# Tuning a helical minibinder against a histidine phosphatase family protein

The target was a histidine phosphatase family protein from Rhodocyclales, possibly a single domain of it. Every structure and outcome here came from prediction, and binding was never measured.

Target sequence: MNLILWRHAEAIDLGTPVTPGCKRDLERKLTDRGLIQAADTARWLRKHVKRDYRVICSPALRALQTAKAFSDTPEIIEALCPLADASHVLGAINWPQGKDVIVVGHQPWIGRIASLLLSGHEQDWSVKKSSIWWLSHRLRKQESHEKAQTVLRLVLPPDLIG

Starting binder: MKKKELKLYEEIVKEYKKLKKENPDDDNLEDYAYLLDELLTNAGEAKENGKKPDEKDKKKILDLAKFLDDRTEKLSKEFIKEVFQ

This is the structural model for those sequences.
């Protein structure tokens, strides 16, 4: 299984926290710079990623807008919400037996998925906005056993693309 | 929110403003602050309405507060004591 983790691009800041009960976080849209970041990452993905990848995103507007730079019809998955747990997201994508997938989502769970899969421990790894982490699950033969292995193919921030 | 919880919440907001001012290039501050704000305000609203806050949110509050800084974590622990019983 191949997994591309894509953190949403730069989003607007609505200022200080708002009156209780307001849903303003999920409504935060991309900035003009965020739109450029997402477009640059999407352009790179179209050159290097086959079209048969499933494209899924968080219900947050900033994640949907990021995903729409690459796919006209990204699938919105509630399990990818900003407050999701890394283990719950992995379950939602059926890691490691699922389809090849691009996941547009959030910190901290993107960095926690990356660290869990690469090191065996959930850690708060840094992931920049609109960057991608491309991971592959494979079976490696060793002597008398097959060993599951996760390989990091690349990390790409958008400012190195454009 | 009651007077004591509101003071702790306002101090958390003040600490966030300081962190953002001092760390303008930190990509995580606003995203984590919005998540922490949602959890704190939801918990405060539940208590004000005579309901028990969601116990699963305690761990999330502390995890997000620890990401921000040590002072926010201390303030959030005091907030939890006032709001979660």
């Amino acid at each position: 299984m191949n997994l591309i983790l894509w953190r949403h691009a730069e989003a607007i800041d609505l200022g200080t926290p708002v009156t209780p009960g307001c849903k303003r976080d999920l409504e935060r849209k991309l900035t003009d710079r965020g739109l450029i970041q997402a477009a640059d990452t999407a352009r790179w993905l179209r050159k290097h990623v086959k079209r048969d990848y499933r494209v899924i995103c968080s219900p947050a507007l900033r994640a949907l807008q990021t995903a729409k730079a690459f796919s006209d019809t990204p699938e919105i998955i509630e399990a990818l919400c900003p407050l999701a747990d890394a283990s719950h997201v992995l379950g939602a994508i059926n890691w490691p037996q699922g389809k090849d997938v691009i996941v547009v989502g959030h910190q901290p769970w993107i960095g926690r998925i990356a660290s869990l899969l690469l090191s065996g421990h959930e850690q708060d790894w840094s992931v920049k906005k609109s960057s991608i982490w491309w991971l592959s699950h494979r079976l490696r033969k060793q002597e008398s056993h097959e060993k599951a292995q996760t390989v990091l193919r690349l990390v790409l921030p958008p400012d190195l693309i454009g | 929110m009651k007077k004591k919880e509101l003071k702790l919440y306002e101090e958390i907001v003040k600490e966030y403003k300081k962190l953002k001012k001092e760390n303008p290039d930190d990509d995580n501050l606003e995203d984590y602050a919005y998540l922490l704000d949602e959890l704190l305000t939801n918990a405060g609203e539940a208590k004000e309405n005579g309901k028990k806050p969601d116990e699963k949110d305690k761990k999330k509050i502390l995890d997000l507060a620890k990401f921000l800084d040590d002072r926010t974590e201390k303030l959030s622990k005091e907030f939890i004591k006032e709001v979660f019983q």

The 85-residue starting design sat with its second helix across a site made largely of target loops. Binder Asp31 formed salt bridges with target Arg7, Arg28 and Lys129, while binder Tyr34 lay against target Leu14, Asp25 and Arg28. Further along, binder Leu35 and Leu39 rested on target Leu83. From the flanking helices, binder Lys20 paired with target Asp13, and binder Phe67 touched target Pro108 and Asp124.

## Round 1: Glu30Gln

Binder Glu30, in helix 2, formed a salt bridge with target Lys129 but also pressed against the like-charged Asp13. Replacing it with glutamine left predicted binding about the same, and the starting design remained the running best.

The amide hydrogen-bonded to target Asp13, Arg28 and the Ile12 backbone, while binder Phe67 lost its contacts. Relief from repulsion may have been offset by those losses and the missing salt bridge.

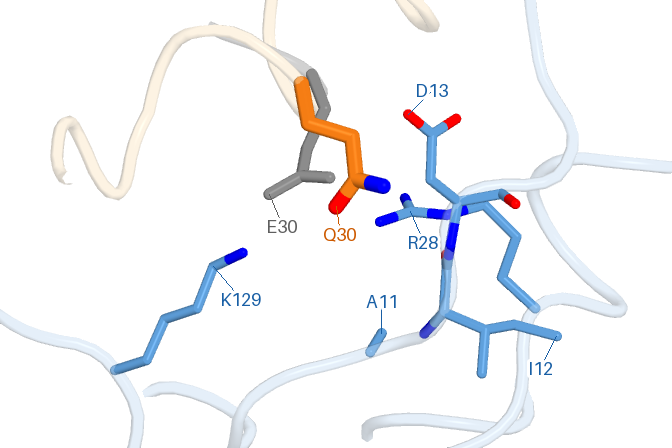
Glu30Gln near target Asp13, Arg28 and Lys129, with the old side chain gray, the new one orange and target residues blue. In every panel, a dashed line is a polar contact in that particular model; the description keeps to bonds found in a majority of the models.

## Round 2: Glu30Gln + Thr41Ser + Phe67Leu + Leu68Ile

The same glutamine came with replacements at binder Phe67, which touched target Pro108 and Asp124, and at Thr41 (helix 2) and Leu68 (helix 3), neither in steady contact. The predicted effect was strongly positive, and this became the running best.

Gln30 hydrogen-bonded to target Asp13 and the Ile12 backbone, Leu67 kept the phenylalanine's partners, and binder Asp37 gained target Val18. Ser41 and Ile68 made no steady contact. Since Gln30 alone had been neutral, the other replacements probably mattered, but their shares cannot be separated.

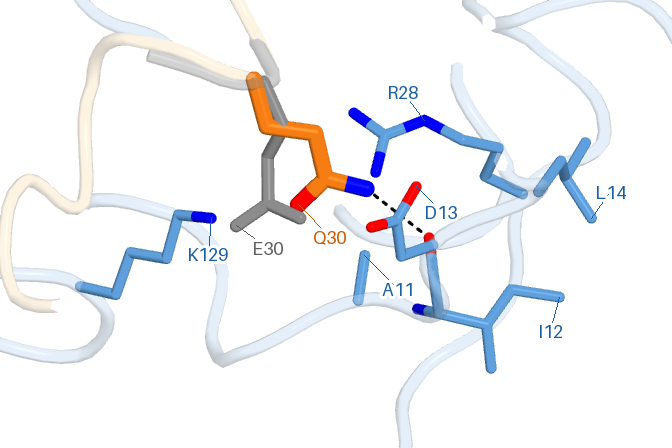
Glu30Gln among target Ile12, Asp13, Arg28 and Lys129.

## Round 3: Lys17Glu

In helix 1, binder Lys17 leaned on target Thr16. With glutamate there, the modelled interaction got stronger, and the replacement was carried forward.

Glu17 kept that packing, hydrogen-bonded to Thr16 and formed a salt bridge with target Lys23. Binder Met1 and Leu6 also settled onto target Pro20, although some hydrogen bonds around Asp27 and Gln30 shifted. Putting an acid beside the target's lysine probably helped seat the helix.

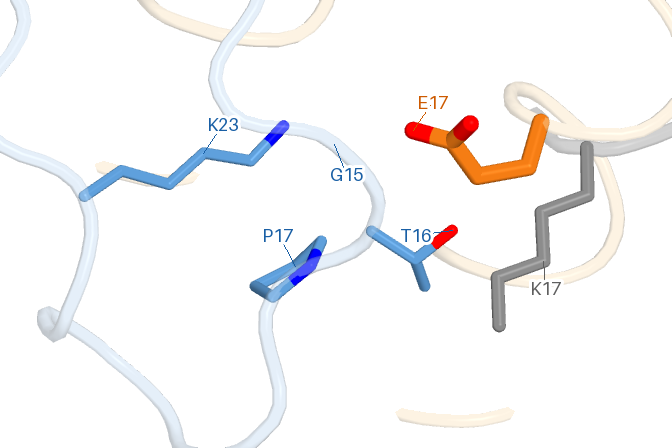
Lys17Glu beside target Thr16 and Lys23.

## Round 4: Glu17Asp + Gln30Glu + Asp31Asn + Lys60His

Binder Glu17 held target Thr16 and Lys23, Gln30 lay against target Asp13, Asp31 engaged the basic cluster around target Arg7, and Lys60, in helix 3, bonded to the target's Leu83 backbone. Computed binding went down sharply, and the variant was dropped.

The binder adopted a different pose. Asp17 and Glu30 had no steady partners, Asn31 met target Leu152 and Arg153, and His60 met target Trp125 and Ser126. Neutralizing Asp31 is a plausible cause, though it was not tested alone.

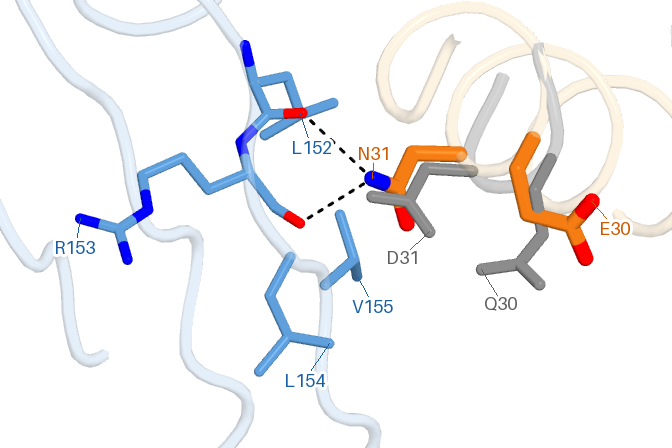
Asp31Asn and Gln30Glu, with the binders superposed, near target Leu152 and Arg153.

## Round 5: Glu38Leu

Binder Glu38, in helix 2, sat close to target Asp25, acid beside acid. Leucine in its place was expected to reduce affinity greatly and was not kept.

The prediction no longer settled on a reliable pose. The contacts do not explain this, since removing a repulsion might have helped; perhaps this charged neighborhood needs a polar side chain.

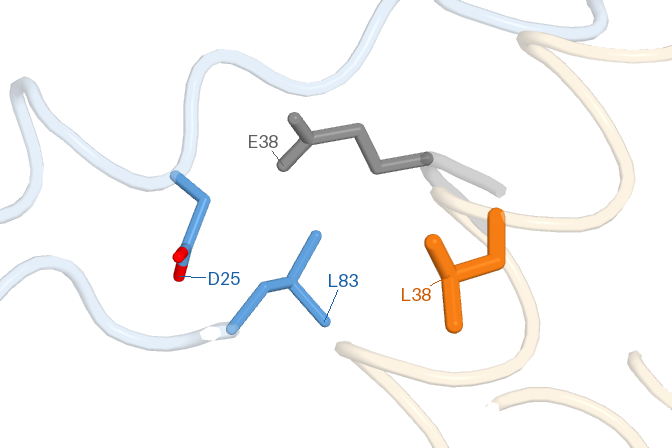
Glu38Leu, overlaid on the earlier pose, near target Asp25 and Leu83.

## Round 6: Tyr32Arg

The ring of binder Tyr32, in helix 2, rested on target Gln107 and Pro108. Arginine had a large negative effect on predicted binding, so tyrosine stayed.

No dependable placement emerged. A flexible, charged chain is probably a poor substitute for a flat ring against proline, and it would add positive charge near a basic patch.

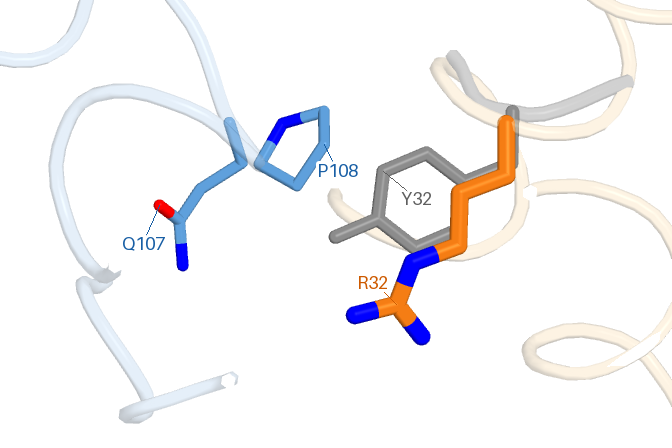
Tyr32Arg, overlaid on the earlier pose, beside target Gln107 and Pro108.

## Round 7: Asn28Pro

Binder Asn28, in the loop before helix 2, hydrogen-bonded to target Arg7. With proline, the modelled interaction became much weaker, and the running best stood.

The binder's position was now uncertain. Proline cannot supply that side-chain hydrogen bond, and its rigid backbone may have disturbed neighboring Asp27, which also engaged target Arg7.

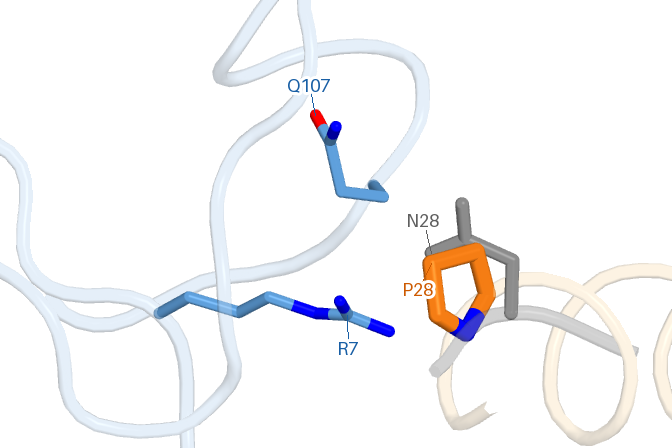
Asn28Pro, overlaid on the earlier pose, near target Arg7 and Gln107.

## Round 8: Glu17Arg + Asn28Asp + Glu38Ser + Leu67Lys

These replacements involved binder Glu17, paired with target Lys23; Asn28, bonded to target Arg7; Glu38, near target Asp25; and Leu67, on target Pro108 and Asp124. Together they drove computed binding far down and were discarded.

No convincing complex formed in the model. Arg17 could repel target Lys23, and Lys67 put charge on a packing surface, but neither can be singled out.

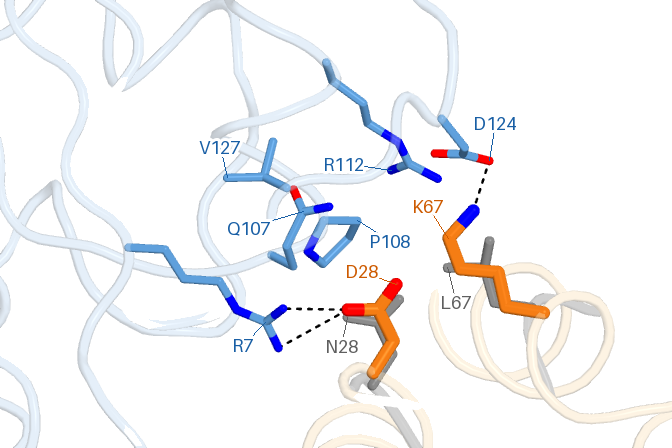
Leu67Lys and Asn28Asp with target Arg7, Pro108, Arg112 and Asp124.

## Round 9: Asp37Glu

Binder Asp37, in helix 2, only grazed target Pro17, Gly21 and Lys23. Lengthening it to glutamate made no appreciable difference to predicted affinity, and aspartate was retained.

Glu37 reached target Thr16 and hydrogen-bonded to the Gly21 backbone, while binder Val13 lost target Pro17. Gain and loss may have cancelled.

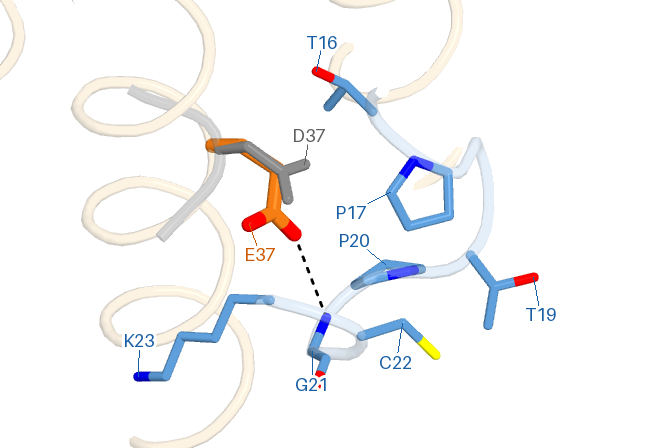
Asp37Glu beside target Thr16, Pro17, Gly21 and Lys23.

## Round 10: Tyr9Val

In helix 1, binder Tyr9 lay against target Pro20. The predicted effect of valine was negative, and it was set aside.

Val9 merely brushed target Thr19. Binder Met1 and Leu6 also left Pro20, and Val13 shifted from target Pro17 to Thr16. Extra hydrogen bonds from binder Asp27 and Gln30 did not compensate, suggesting that the large ring helped hold helix 1 against this loop.

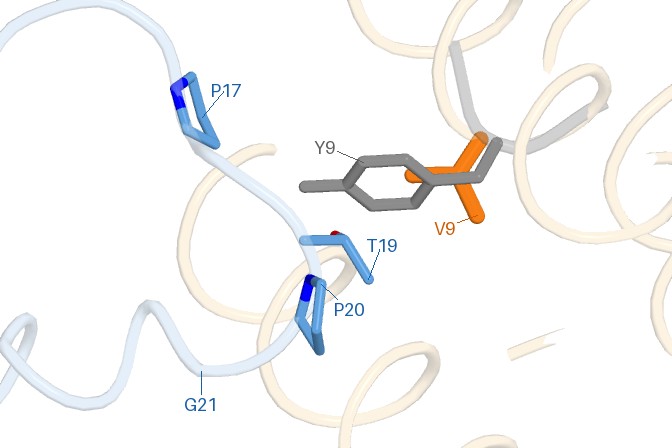
Tyr9Val near target Pro17, Thr19 and Pro20.

## Round 11: Tyr9Leu + Asp27Asn + Asp31Gly + Tyr34Asn

Binder Tyr9 covered target Pro20, Asp27 and Asp31 both paired with target Arg7, and Tyr34 bonded to target Asp13 while packing on Lys23, Asp25 and Arg28. Replacing them all was expected to reduce affinity severely, and none was kept.

The model could not place the binder with confidence. Losing acids and rings together, with a helix-destabilizing glycine added, offers several possible causes.

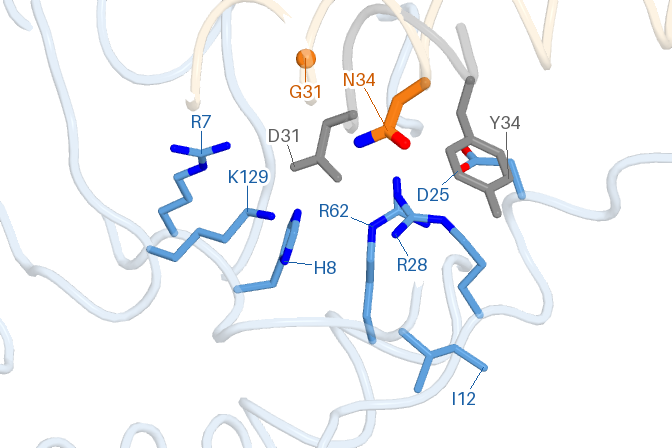
Tyr34Asn and Asp31Gly, overlaid on the earlier pose, near target Arg7, Asp25, Arg28 and Lys129.

## Round 12: Met1Tyr + Glu17Met + Leu35Lys + Glu38Asp

Binder Met1, at the chain's tip, touched target Pro20; Glu17 held target Thr16 and Lys23; Leu35 sat on target Pro82 and Leu83; and Glu38 neighbored target Asp25. The modelled interaction weakened greatly, leaving the running best unchanged.

The resulting pose was unreliable. Met17 could not form a salt bridge, and Lys35 brought charge to a hydrophobic patch; either may have contributed.

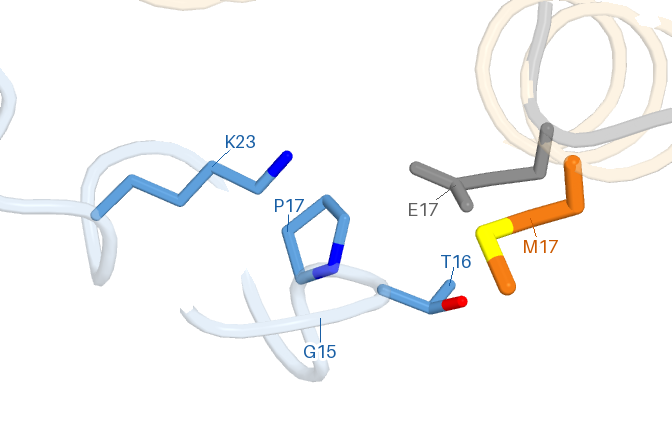
Glu17Met, overlaid on the earlier pose, beside target Thr16 and Lys23.

## Round 13: Leu6Ile

Binder Leu6, early in helix 1, also touched target Pro20. Computed binding held roughly level with isoleucine, which was not adopted.

Ile6 made no steady target contact, so this particular packing was probably dispensable.

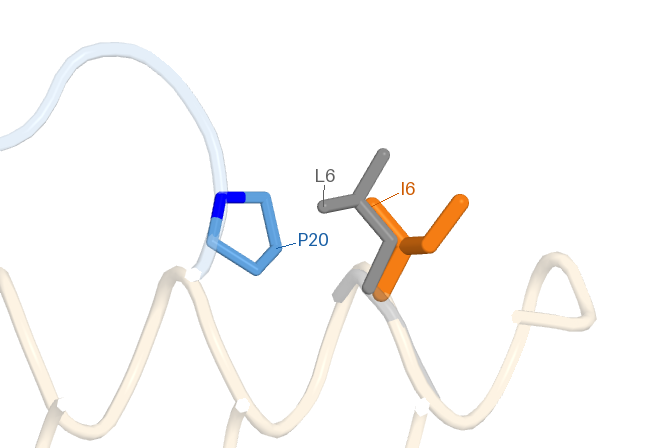
Leu6Ile near target Pro20.

## Round 14: Glu17Lys + Gln30Glu + Tyr34Asn + Leu67Phe

Binder Glu17 (by target Lys23), Gln30 (by target Asp13) and Leu67 (on target Pro108 and Asp124) reverted to their starting residues, and Tyr34, spanning target Lys23, Asp25 and Arg28, became asparagine. The predicted effect was strongly negative, and the set was rejected.

Lys17 scarcely reached target Thr16, Glu30 again crowded target Asp13, and Phe67 kept only target Pro108. Asn34 preserved the hydrogen bonds but packed only on target Arg28, and helix 1 let go of target Pro20. The damage may have been cumulative.

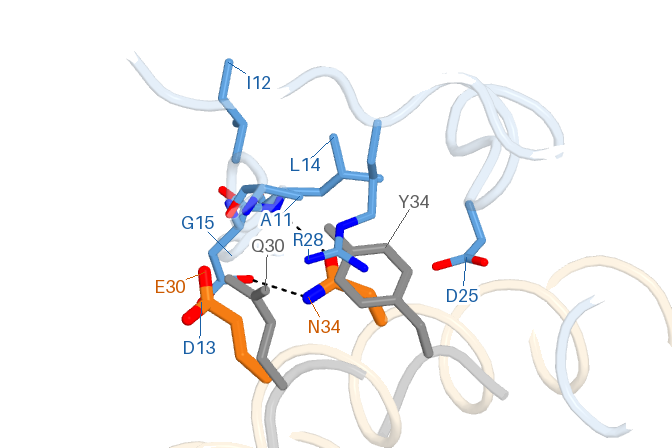
Tyr34Asn and Gln30Glu among target Asp13, Leu14, Asp25 and Arg28.

## Round 15: Gln30Arg

Binder Gln30 packed on target Asp13 and hydrogen-bonded to Arg28, Lys129 and the Ala11 backbone. Arginine sent computed binding steeply down, so glutamine remained.

Arg30 gained a salt bridge with target Asp13 but gave up those hydrogen bonds. Binder Lys20 lost its own bridge to Asp13, Asp31 lost target His8, and Met1 lost target Pro20. Arginine probably competed with Lys20 while bringing positive charge too near the target's Arg28 and Lys129.

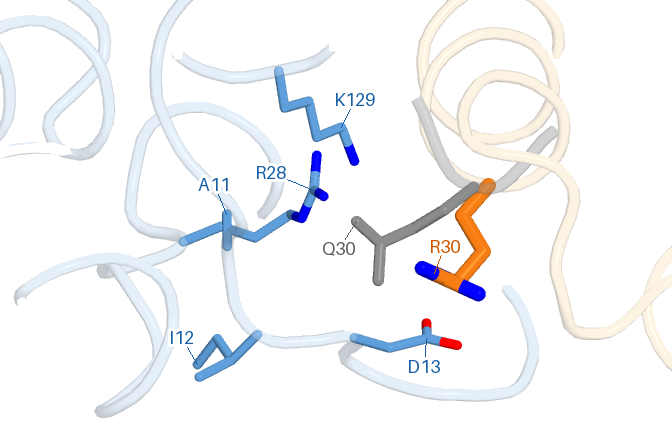
Gln30Arg among target Ala11, Asp13, Arg28 and Lys129.

## What this target wants

The best design came from round 3 and carried Lys17Glu + Glu30Gln + Thr41Ser + Phe67Leu + Leu68Ile. Its interface was confidently modelled, and its predicted binding was far stronger than at the start.

Final binder: MKKKELKLYEEIVKEYEKLKKENPDDDNLQDYAYLLDELLSNAGEAKENGKKPDEKDKKKILDLAKLIDDRTEKLSKEFIKEVFQ

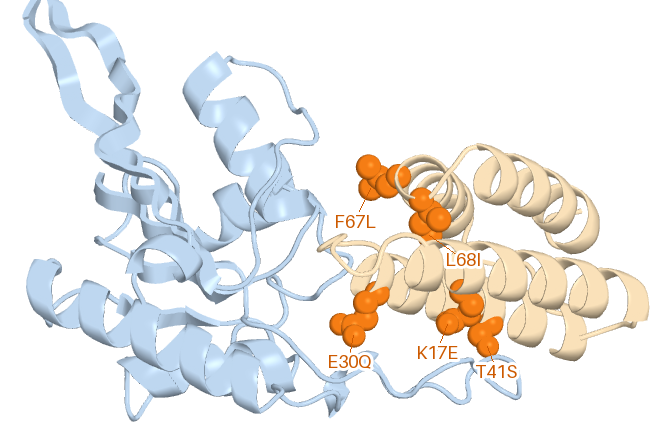
The final complex, with the target pale blue, the binder pale orange and side chains that differ from the start as orange spheres.

The predictions favor acids at binder positions 27 and 31, facing the target's basic cluster of Arg7, Arg28 and Lys129, although these were only altered in combinations. Beside them they favor Asn28 for hydrogen bonding and a neutral amide at 30, between opposite target charges, though glutamate did about as well in the starting design. Glutamate at 17 suits target Thr16 and Lys23.

For packing, they favor tyrosines at binder positions 9 and 32, against target Pro20 and Pro108. Tyr34, Leu35 and Leu67 look worth keeping, on evidence from combined replacements only. Positions 6 and 37 tolerated conservative changes.

The modelled results argue against arginine at binder positions 30 or 32, proline at 28, valine at 9 and leucine at 38, where glutamate was preferred despite its acidic neighbor. A new salt bridge or a removed repulsion did not by itself ensure stronger predicted binding.